# Substitutions in a minibinder against a Tsukamurella ocularis protein

The target is an endonuclease domain-containing protein from Tsukamurella ocularis.

Target sequence: MRAVLAEADGGAESPPETHVRLLLHRAGLTTFATQIVIDGGRYRLDLGAQACKVAVEYDGRDHADPAQQSLDATRRNTLRHEYGWEVIVVTAKILAEGSDELLRQVRSALDGRAAAAA

Starting binder: QNYFISLSSLSPEQLAMFLEMLIIAIELFFYGEMSEEEFEAFLEYLIEFVAREAAKNAENAEEEEDSQ

This is the structural model for those sequences.
């Protein structure tokens, strides 16, 4: 039990990310998968609907590190512009509010991608 | 200040969300889509999340009594 909490690594889904995945599942959005690998492992998405290229990422960090902020922004922009993903960022506030905003954003992205594919 | 950290302090909507999340997590664990370690960590997180919601509800009720 203790070892699970002490061994957080970049490959393990955090409890807030599990919470996001279960909220999507509760809403009937069951096509989201974990650990999506892009460009041979250059990028990894914790949660995404690969057919529509919609990703959902939890960001609960207090950003006191501008360098890390810049790296995250660059990564998300690359995923959007070079790999065609829509990346939706979930905050602790959205998660605490019972997720109406999260679901609205996710459904909007999925609907827009389905329409464009038609 | 007395914060009620219990399921009875949740609104019906918050309680339904908690139960739905728990049921789905149990299903995913049963089907092997969630490891035992992930399931246990999520249960601990979910309890803490519920405690924060309950504390927030108690805080709001206290404000109404004092400020009104």
């Amino acid at each position: 039990m203790r070892a699970v909490l002490a061994e957080a690594d970049g490959g393990a889904e955090s409890p807030p990310e599990t919470h996001v995945r279960l909220l999507l599942h509760r809403a009937g959005l069951t096509t989201f998968a974990t650990q999506i690998v892009i460009d041979g492992g250059r990028y990894r998405l914790d949660l995404g609907a690969q057919a529509c290229k919609v990703a959902v990422e939890y960001d609960g960090r207090d950003h006191a590190d501008p360098a890390q902020q810049s790296l995250d922004a660059t990564r998300r922009n690359t995923l959007r512009h070079e790999y065609g993903w829509e990346v939706i960022v979930v905050t602790a506030k959205i998660l605490a509010e019972g997720s109406d905003e999260l679901l609205r954003q996710v459904r909007s992205a999925l609907d827009g991608r389905a329409a464009a594919a038609a | 200040q007395n914060y009620f950290i219990s399921l009875s302090s949740l609104s019906p909507e918050q309680l339904a969300m908690f139960l739905e999340m728990l049921i789905i997590a149990i299903e995913l664990f049963f089907y092997g889509e969630m490891s035992e370690e992930e399931f246990e960590a999520f249960l601990e997180y979910l309890i803490e999340f519920v405690a924060r919601e309950a504390a927030k509800n108690a805080e709001n009720a206290e404000e109404e009594e004092d400020s009104q």

Every structure and every effect on binding described here is computed rather than measured.

## L28F

What happens when Leu28, in binder helix 2 and just brushing target Arg21 and Leu22, becomes phenylalanine?

Predicted affinity rises, and this mutant becomes the reference, the design that substitutions are built on and compared with. Phe28 lies against target Arg21, Leu22 and His25, probably covering surface that leucine could hardly reach.

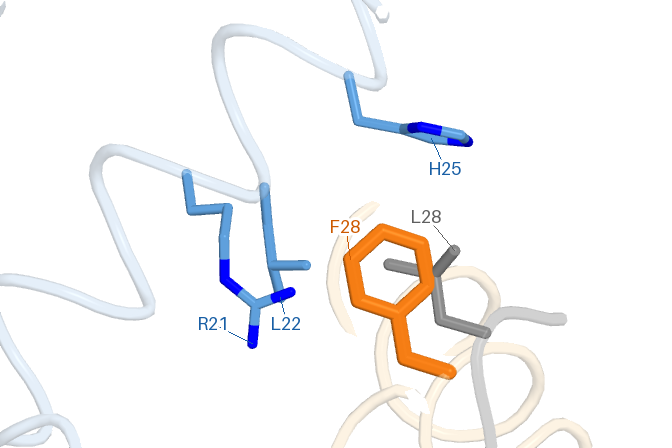
L28F beside target Arg21, Leu22 and His25, with the old side chain gray, the new one orange and target residues blue. The close-ups each come from a single predicted structure, whose polar contacts are dashed; the text goes by what most predictions agree on, which may be fewer bonds.

## F49V/E53I

In binder helix 3, Phe49 rests on target His19, Leu95 and Ala96, while Glu53 grazes Ala96. How do valine and isoleucine fare there?

The calculation disfavors the pair and finds no reliable binding pose. Valine may be too short to replace the ring, and both β-branched residues suit helices poorly, but their effects cannot be separated.

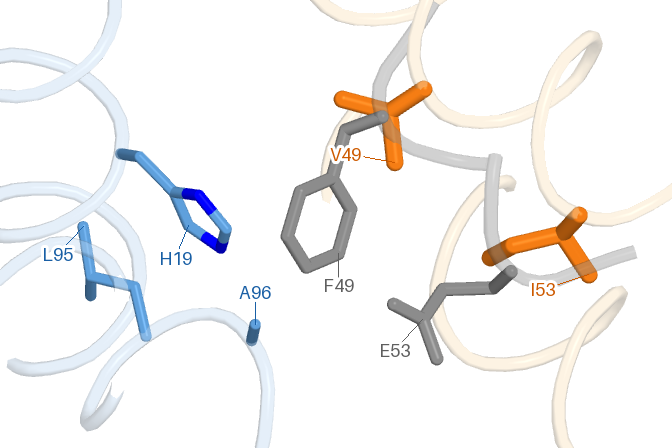
F49V/E53I with target His19, Leu95 and Ala96.

## E33D/Y45F

The backbone of binder loop residue Glu33 hydrogen-bonds to target Arg21. Tyr45, in binder helix 3, covers target Pro15 and Pro16 and hydrogen-bonds to His19. What if they become aspartate and phenylalanine?

Predicted affinity falls sharply, and the binder's placement becomes uncertain. Losing the tyrosine hydroxyl is a plausible cause, though this mutant does not isolate it.

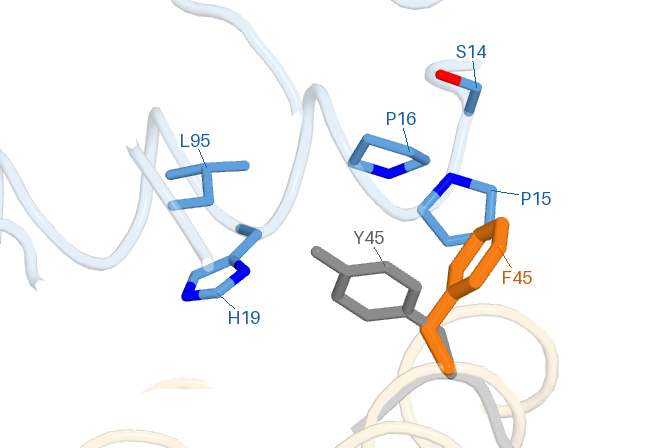
Y45F laid onto the reference pose, near target Pro15, Pro16 and His19.

## A25L

Ala25 in binder helix 2 only skims target Leu22. What does leucine do here?

It is expected to hurt. No dependable pose emerges, perhaps because there is little room for a larger side chain.

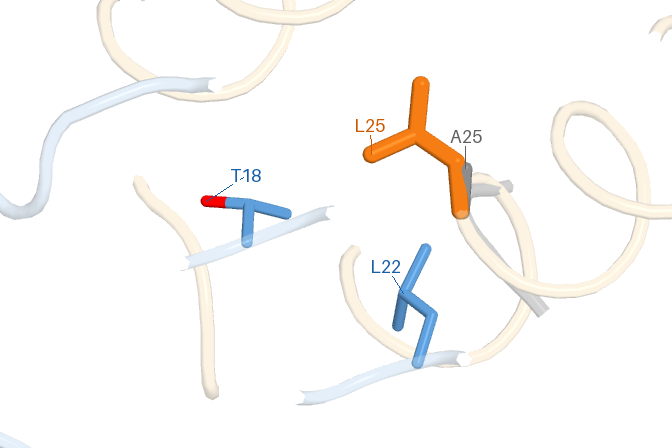
A25L with target Thr18 and Leu22.

## M21F

Met21 in binder helix 2 sits against target His19, Leu22 and Leu23. How does phenylalanine compare?

It is favored by the calculation and joins the reference. Phe21 keeps those partners and adds target Arg26. A less flexible hydrophobic side chain may suit this leucine-rich patch.

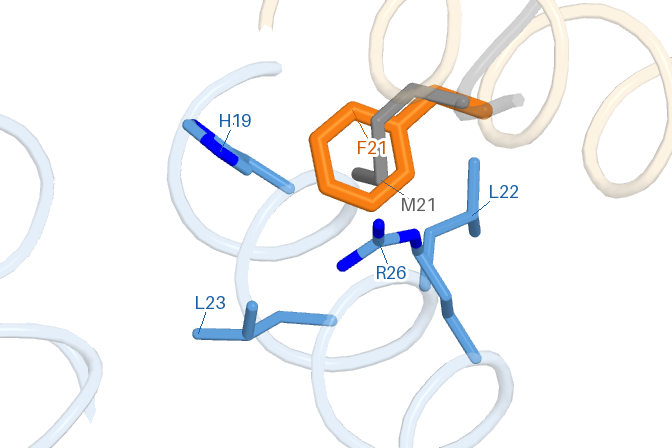
M21F with target His19, Leu22, Leu23 and Arg26.

## M17E

Met17 in binder helix 2 makes glancing contact with target Arg26. Does glutamate change anything?

Predicted affinity holds about level, so the reference keeps methionine. Glu17 leans on Arg26 but forms no salt bridge, which may be why the opposite charge brings no benefit.

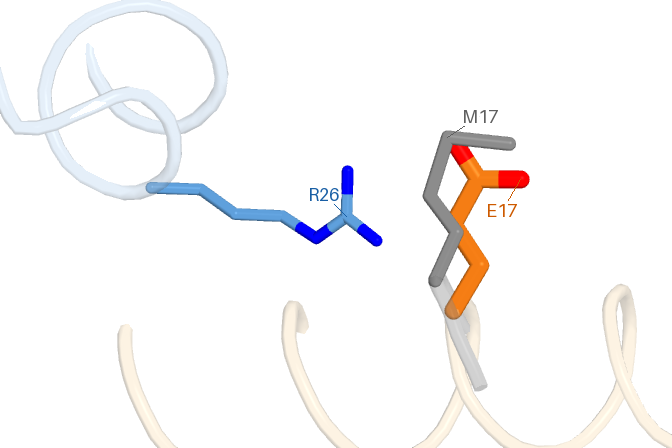
M17E with target Arg26.

## M34L/E53K/K56R

Binder loop residue Met34 contacts target Thr18. In binder helix 3, Glu53 grazes target Ala96 and Lys56 forms a salt bridge with target Glu97. What follows from leucine, lysine and arginine, respectively?

Together they are expected to help, and all three are carried forward. Leu34 and Lys53 keep their predecessors' contacts, Arg56 only brushes Glu97, and binder Glu38 gains a salt bridge to target Arg2. Extra positive charge near Glu97 might contribute, but no single substitution can be credited.

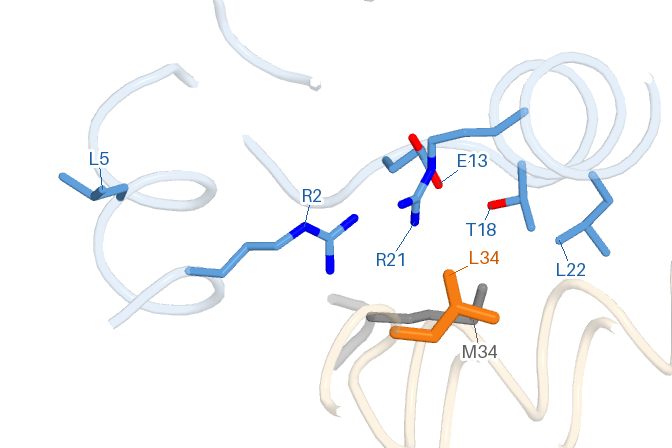
M34L amid target residues including Thr18, Arg21 and Leu22.

## A25H

Ala25 of binder helix 2 still lies at the edge of target Leu22. How does histidine fare?

The calculation strongly disfavors it and cannot place the binder with confidence. As with leucine, crowding is a likely cause, and burying a polar ring could add to the cost.

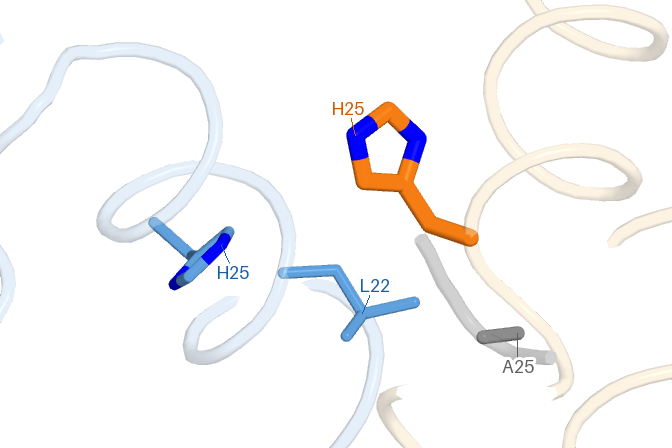
A25H laid onto the reference pose, with target Leu22 and His25.

## M17E on the updated reference

With binder Met17 still just reaching target Arg26, what does glutamate do in this background?

The calculation has no real preference, and the reference stands. Glu17 finds no lasting partner, suggesting a peripheral position, and the salt bridge from binder Glu38 to target Arg2 disappears.

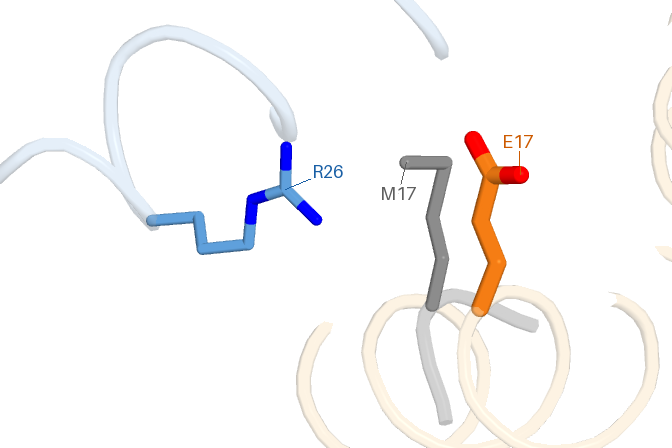
M17E beside target Arg26.

## A16E

Ala16 in binder helix 2 has no persistent contact with the target. Does a glutamate there matter?

It is expected to make little difference and is not kept. Glu16 also stays clear of the target, probably facing solvent. Binder Glu38 again loses its bridge to target Arg2 without evident cost.

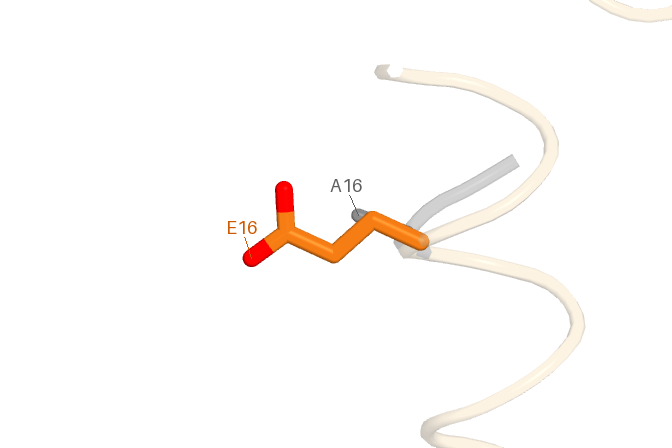
A16E, with no target residue near enough to draw.

## E38D

Glu38 in binder helix 3 pairs with target Arg2, touches Ala12 and Glu13, and hydrogen-bonds to the Glu13 backbone. What if it is shortened to aspartate?

Predicted affinity is about the same, and Glu38 stays. Asp38 loses Arg2 and Ala12 and sits near the like charge of Glu13, but retains the backbone hydrogen bond, possibly the more useful interaction.

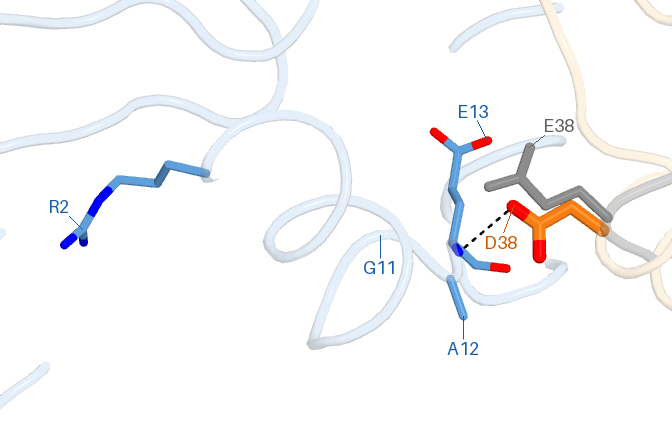
E38D with target Arg2, Gly11, Ala12 and Glu13.

## E33D

Binder loop residue Glu33 now hydrogen-bonds through its backbone to target Arg2 and Arg21, and forms a salt bridge with Arg21. What does aspartate alone do?

The calculation treats it as roughly neutral, leaving the reference unchanged. Asp33 keeps only the backbone bond to Arg21, so the salt bridge seems dispensable. This points to Y45F as the damaging part of E33D/Y45F, although the background differs.

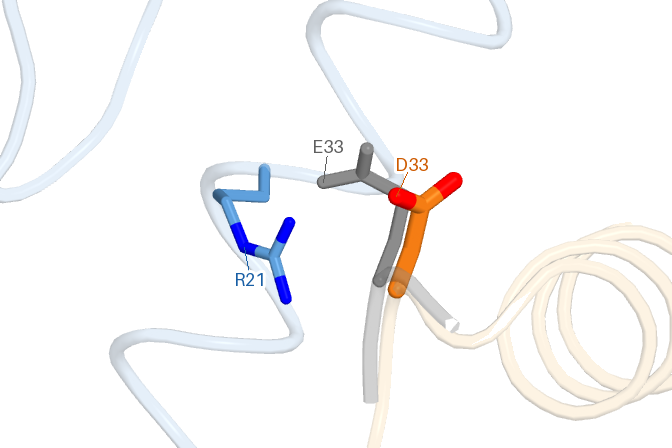
E33D with target Arg21.

## R56K

Arg56 in binder helix 3 lightly touches target Glu97. What happens when lysine returns?

Predicted affinity hardly moves, and arginine remains. Lys56 holds no stable contact. The earlier gain from M34L/E53K/K56R therefore probably owes more to one or both of the other substitutions.

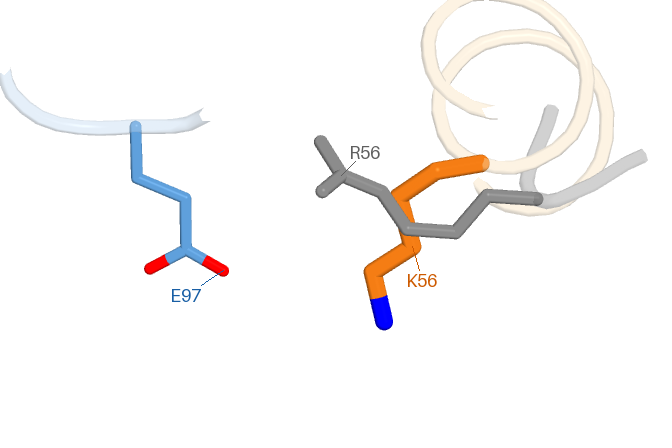
R56K with target Glu97.

## F21L/E33R

Binder Phe21 spans target His19, Leu22, Leu23 and Arg26, while binder Glu33 engages target Arg2 and Arg21. How do leucine in the helix and arginine in the loop fare?

Predicted affinity rises, making this mutant the reference. Leu21 contacts just Leu22 and Leu23, and Arg33 keeps the backbone bond to Arg21 despite their like charges. Binder Met17 now settles against target Arg26. These contacts do not readily explain the gain, and neither substitution is tested alone.

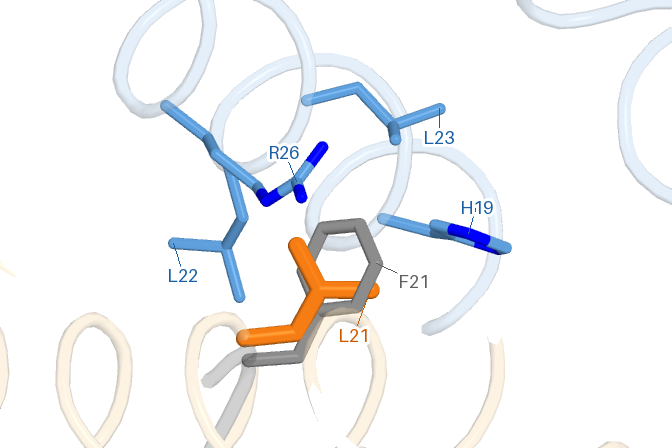
F21L with target His19, Leu22, Leu23 and Arg26.

## F42E/R56E

In binder helix 3, Phe42 nestles against target Thr18, His19 and Leu22, and Arg56 now forms a salt bridge with target Glu97. What if both become glutamate?

The pair is expected to hurt badly, and no trustworthy pose is found. Glu42 would presumably bury a charge where a ring sat, while Glu56 could repel Glu97. Either or both may be responsible.

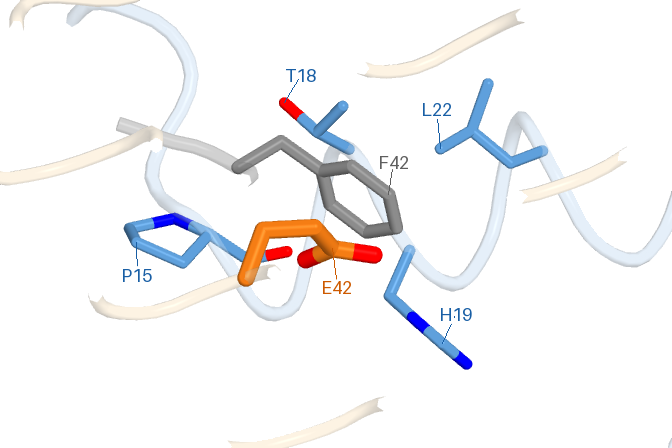
F42E with target Pro15, Thr18, His19 and Leu22.

## M17E/E20D/E37R

Met17 and Glu20 in binder helix 2 both contact target Arg26, the latter with a salt bridge, while Glu37 in binder helix 3 has no regular target partner. What do glutamate, aspartate and arginine bring, respectively?

Predicted affinity is essentially unchanged, and the reference is retained. Glu17 and Asp20 both form salt bridges with Arg26, and Glu17 also touches target Leu23 and hydrogen-bonds to Ser99. Arg37 stays unengaged. These gains may be offset as binder Ile24 loses target Leu22 and binder Arg56 loses its bridge to target Glu97.

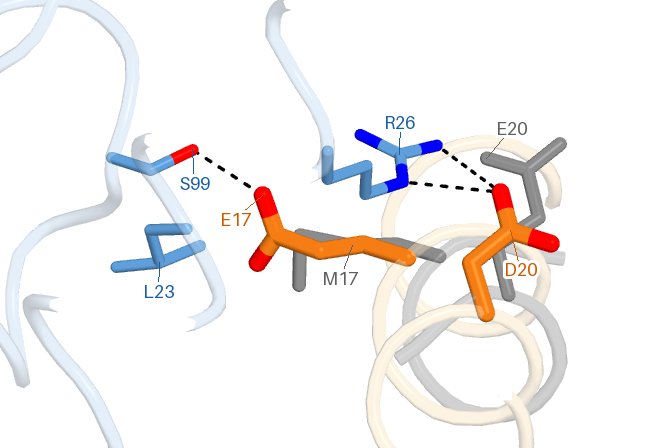
M17E/E20D with target Leu23, Arg26 and Ser99.

## What does this target want from a binder?

The best design overall is the F21L/E33R mutant, which differs from the start by M21L/L28F/E33R/M34L/E53K/K56R. The calculation favors it over the starting binder by a wide margin.

Final binder: QNYFISLSSLSPEQLAMFLELLIIAIEFFFYGRLSEEEFEAFLEYLIEFVARKAARNAENAEEEEDSQ

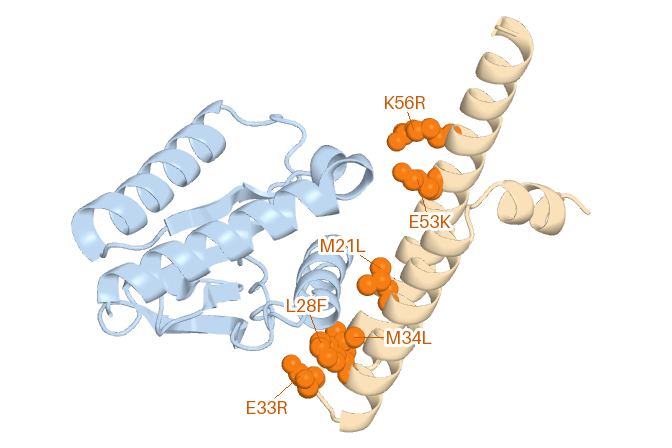
The final complex, with the target pale blue, the binder pale orange and side chains that differ from the start as orange spheres.

The predictions favor hydrophobic cover for the target helix running from Pro15 to Arg26, especially around Leu22. Binder Leu21, Ile24, Phe28 and Phe42 surround that residue, with Leu34 on target Thr18 and Phe49 reaching target Leu95 and Ala96. Phenylalanine is preferred to leucine at binder position 28, while both appear in favored mutants at 21.

Among polar contacts, the favored designs keep the hydrogen bonds from binder Tyr45 to target His19, from the backbone of binder residue 33 to target Arg21, and from binder Glu38 to the backbone of target Glu13. In the final model, binder Glu20 pairs with target Arg26, and binder Lys53 and Arg56 meet target Ala96 and Glu97, although individual salt bridges often come and go with little predicted effect.

The calculations argue against bulky replacements for binder Ala25. Less directly, because the evidence comes from paired substitutions, they also argue against removing the Tyr45 hydroxyl, shrinking Phe49 while placing isoleucine at 53, and making positions 42 and 56 both acidic.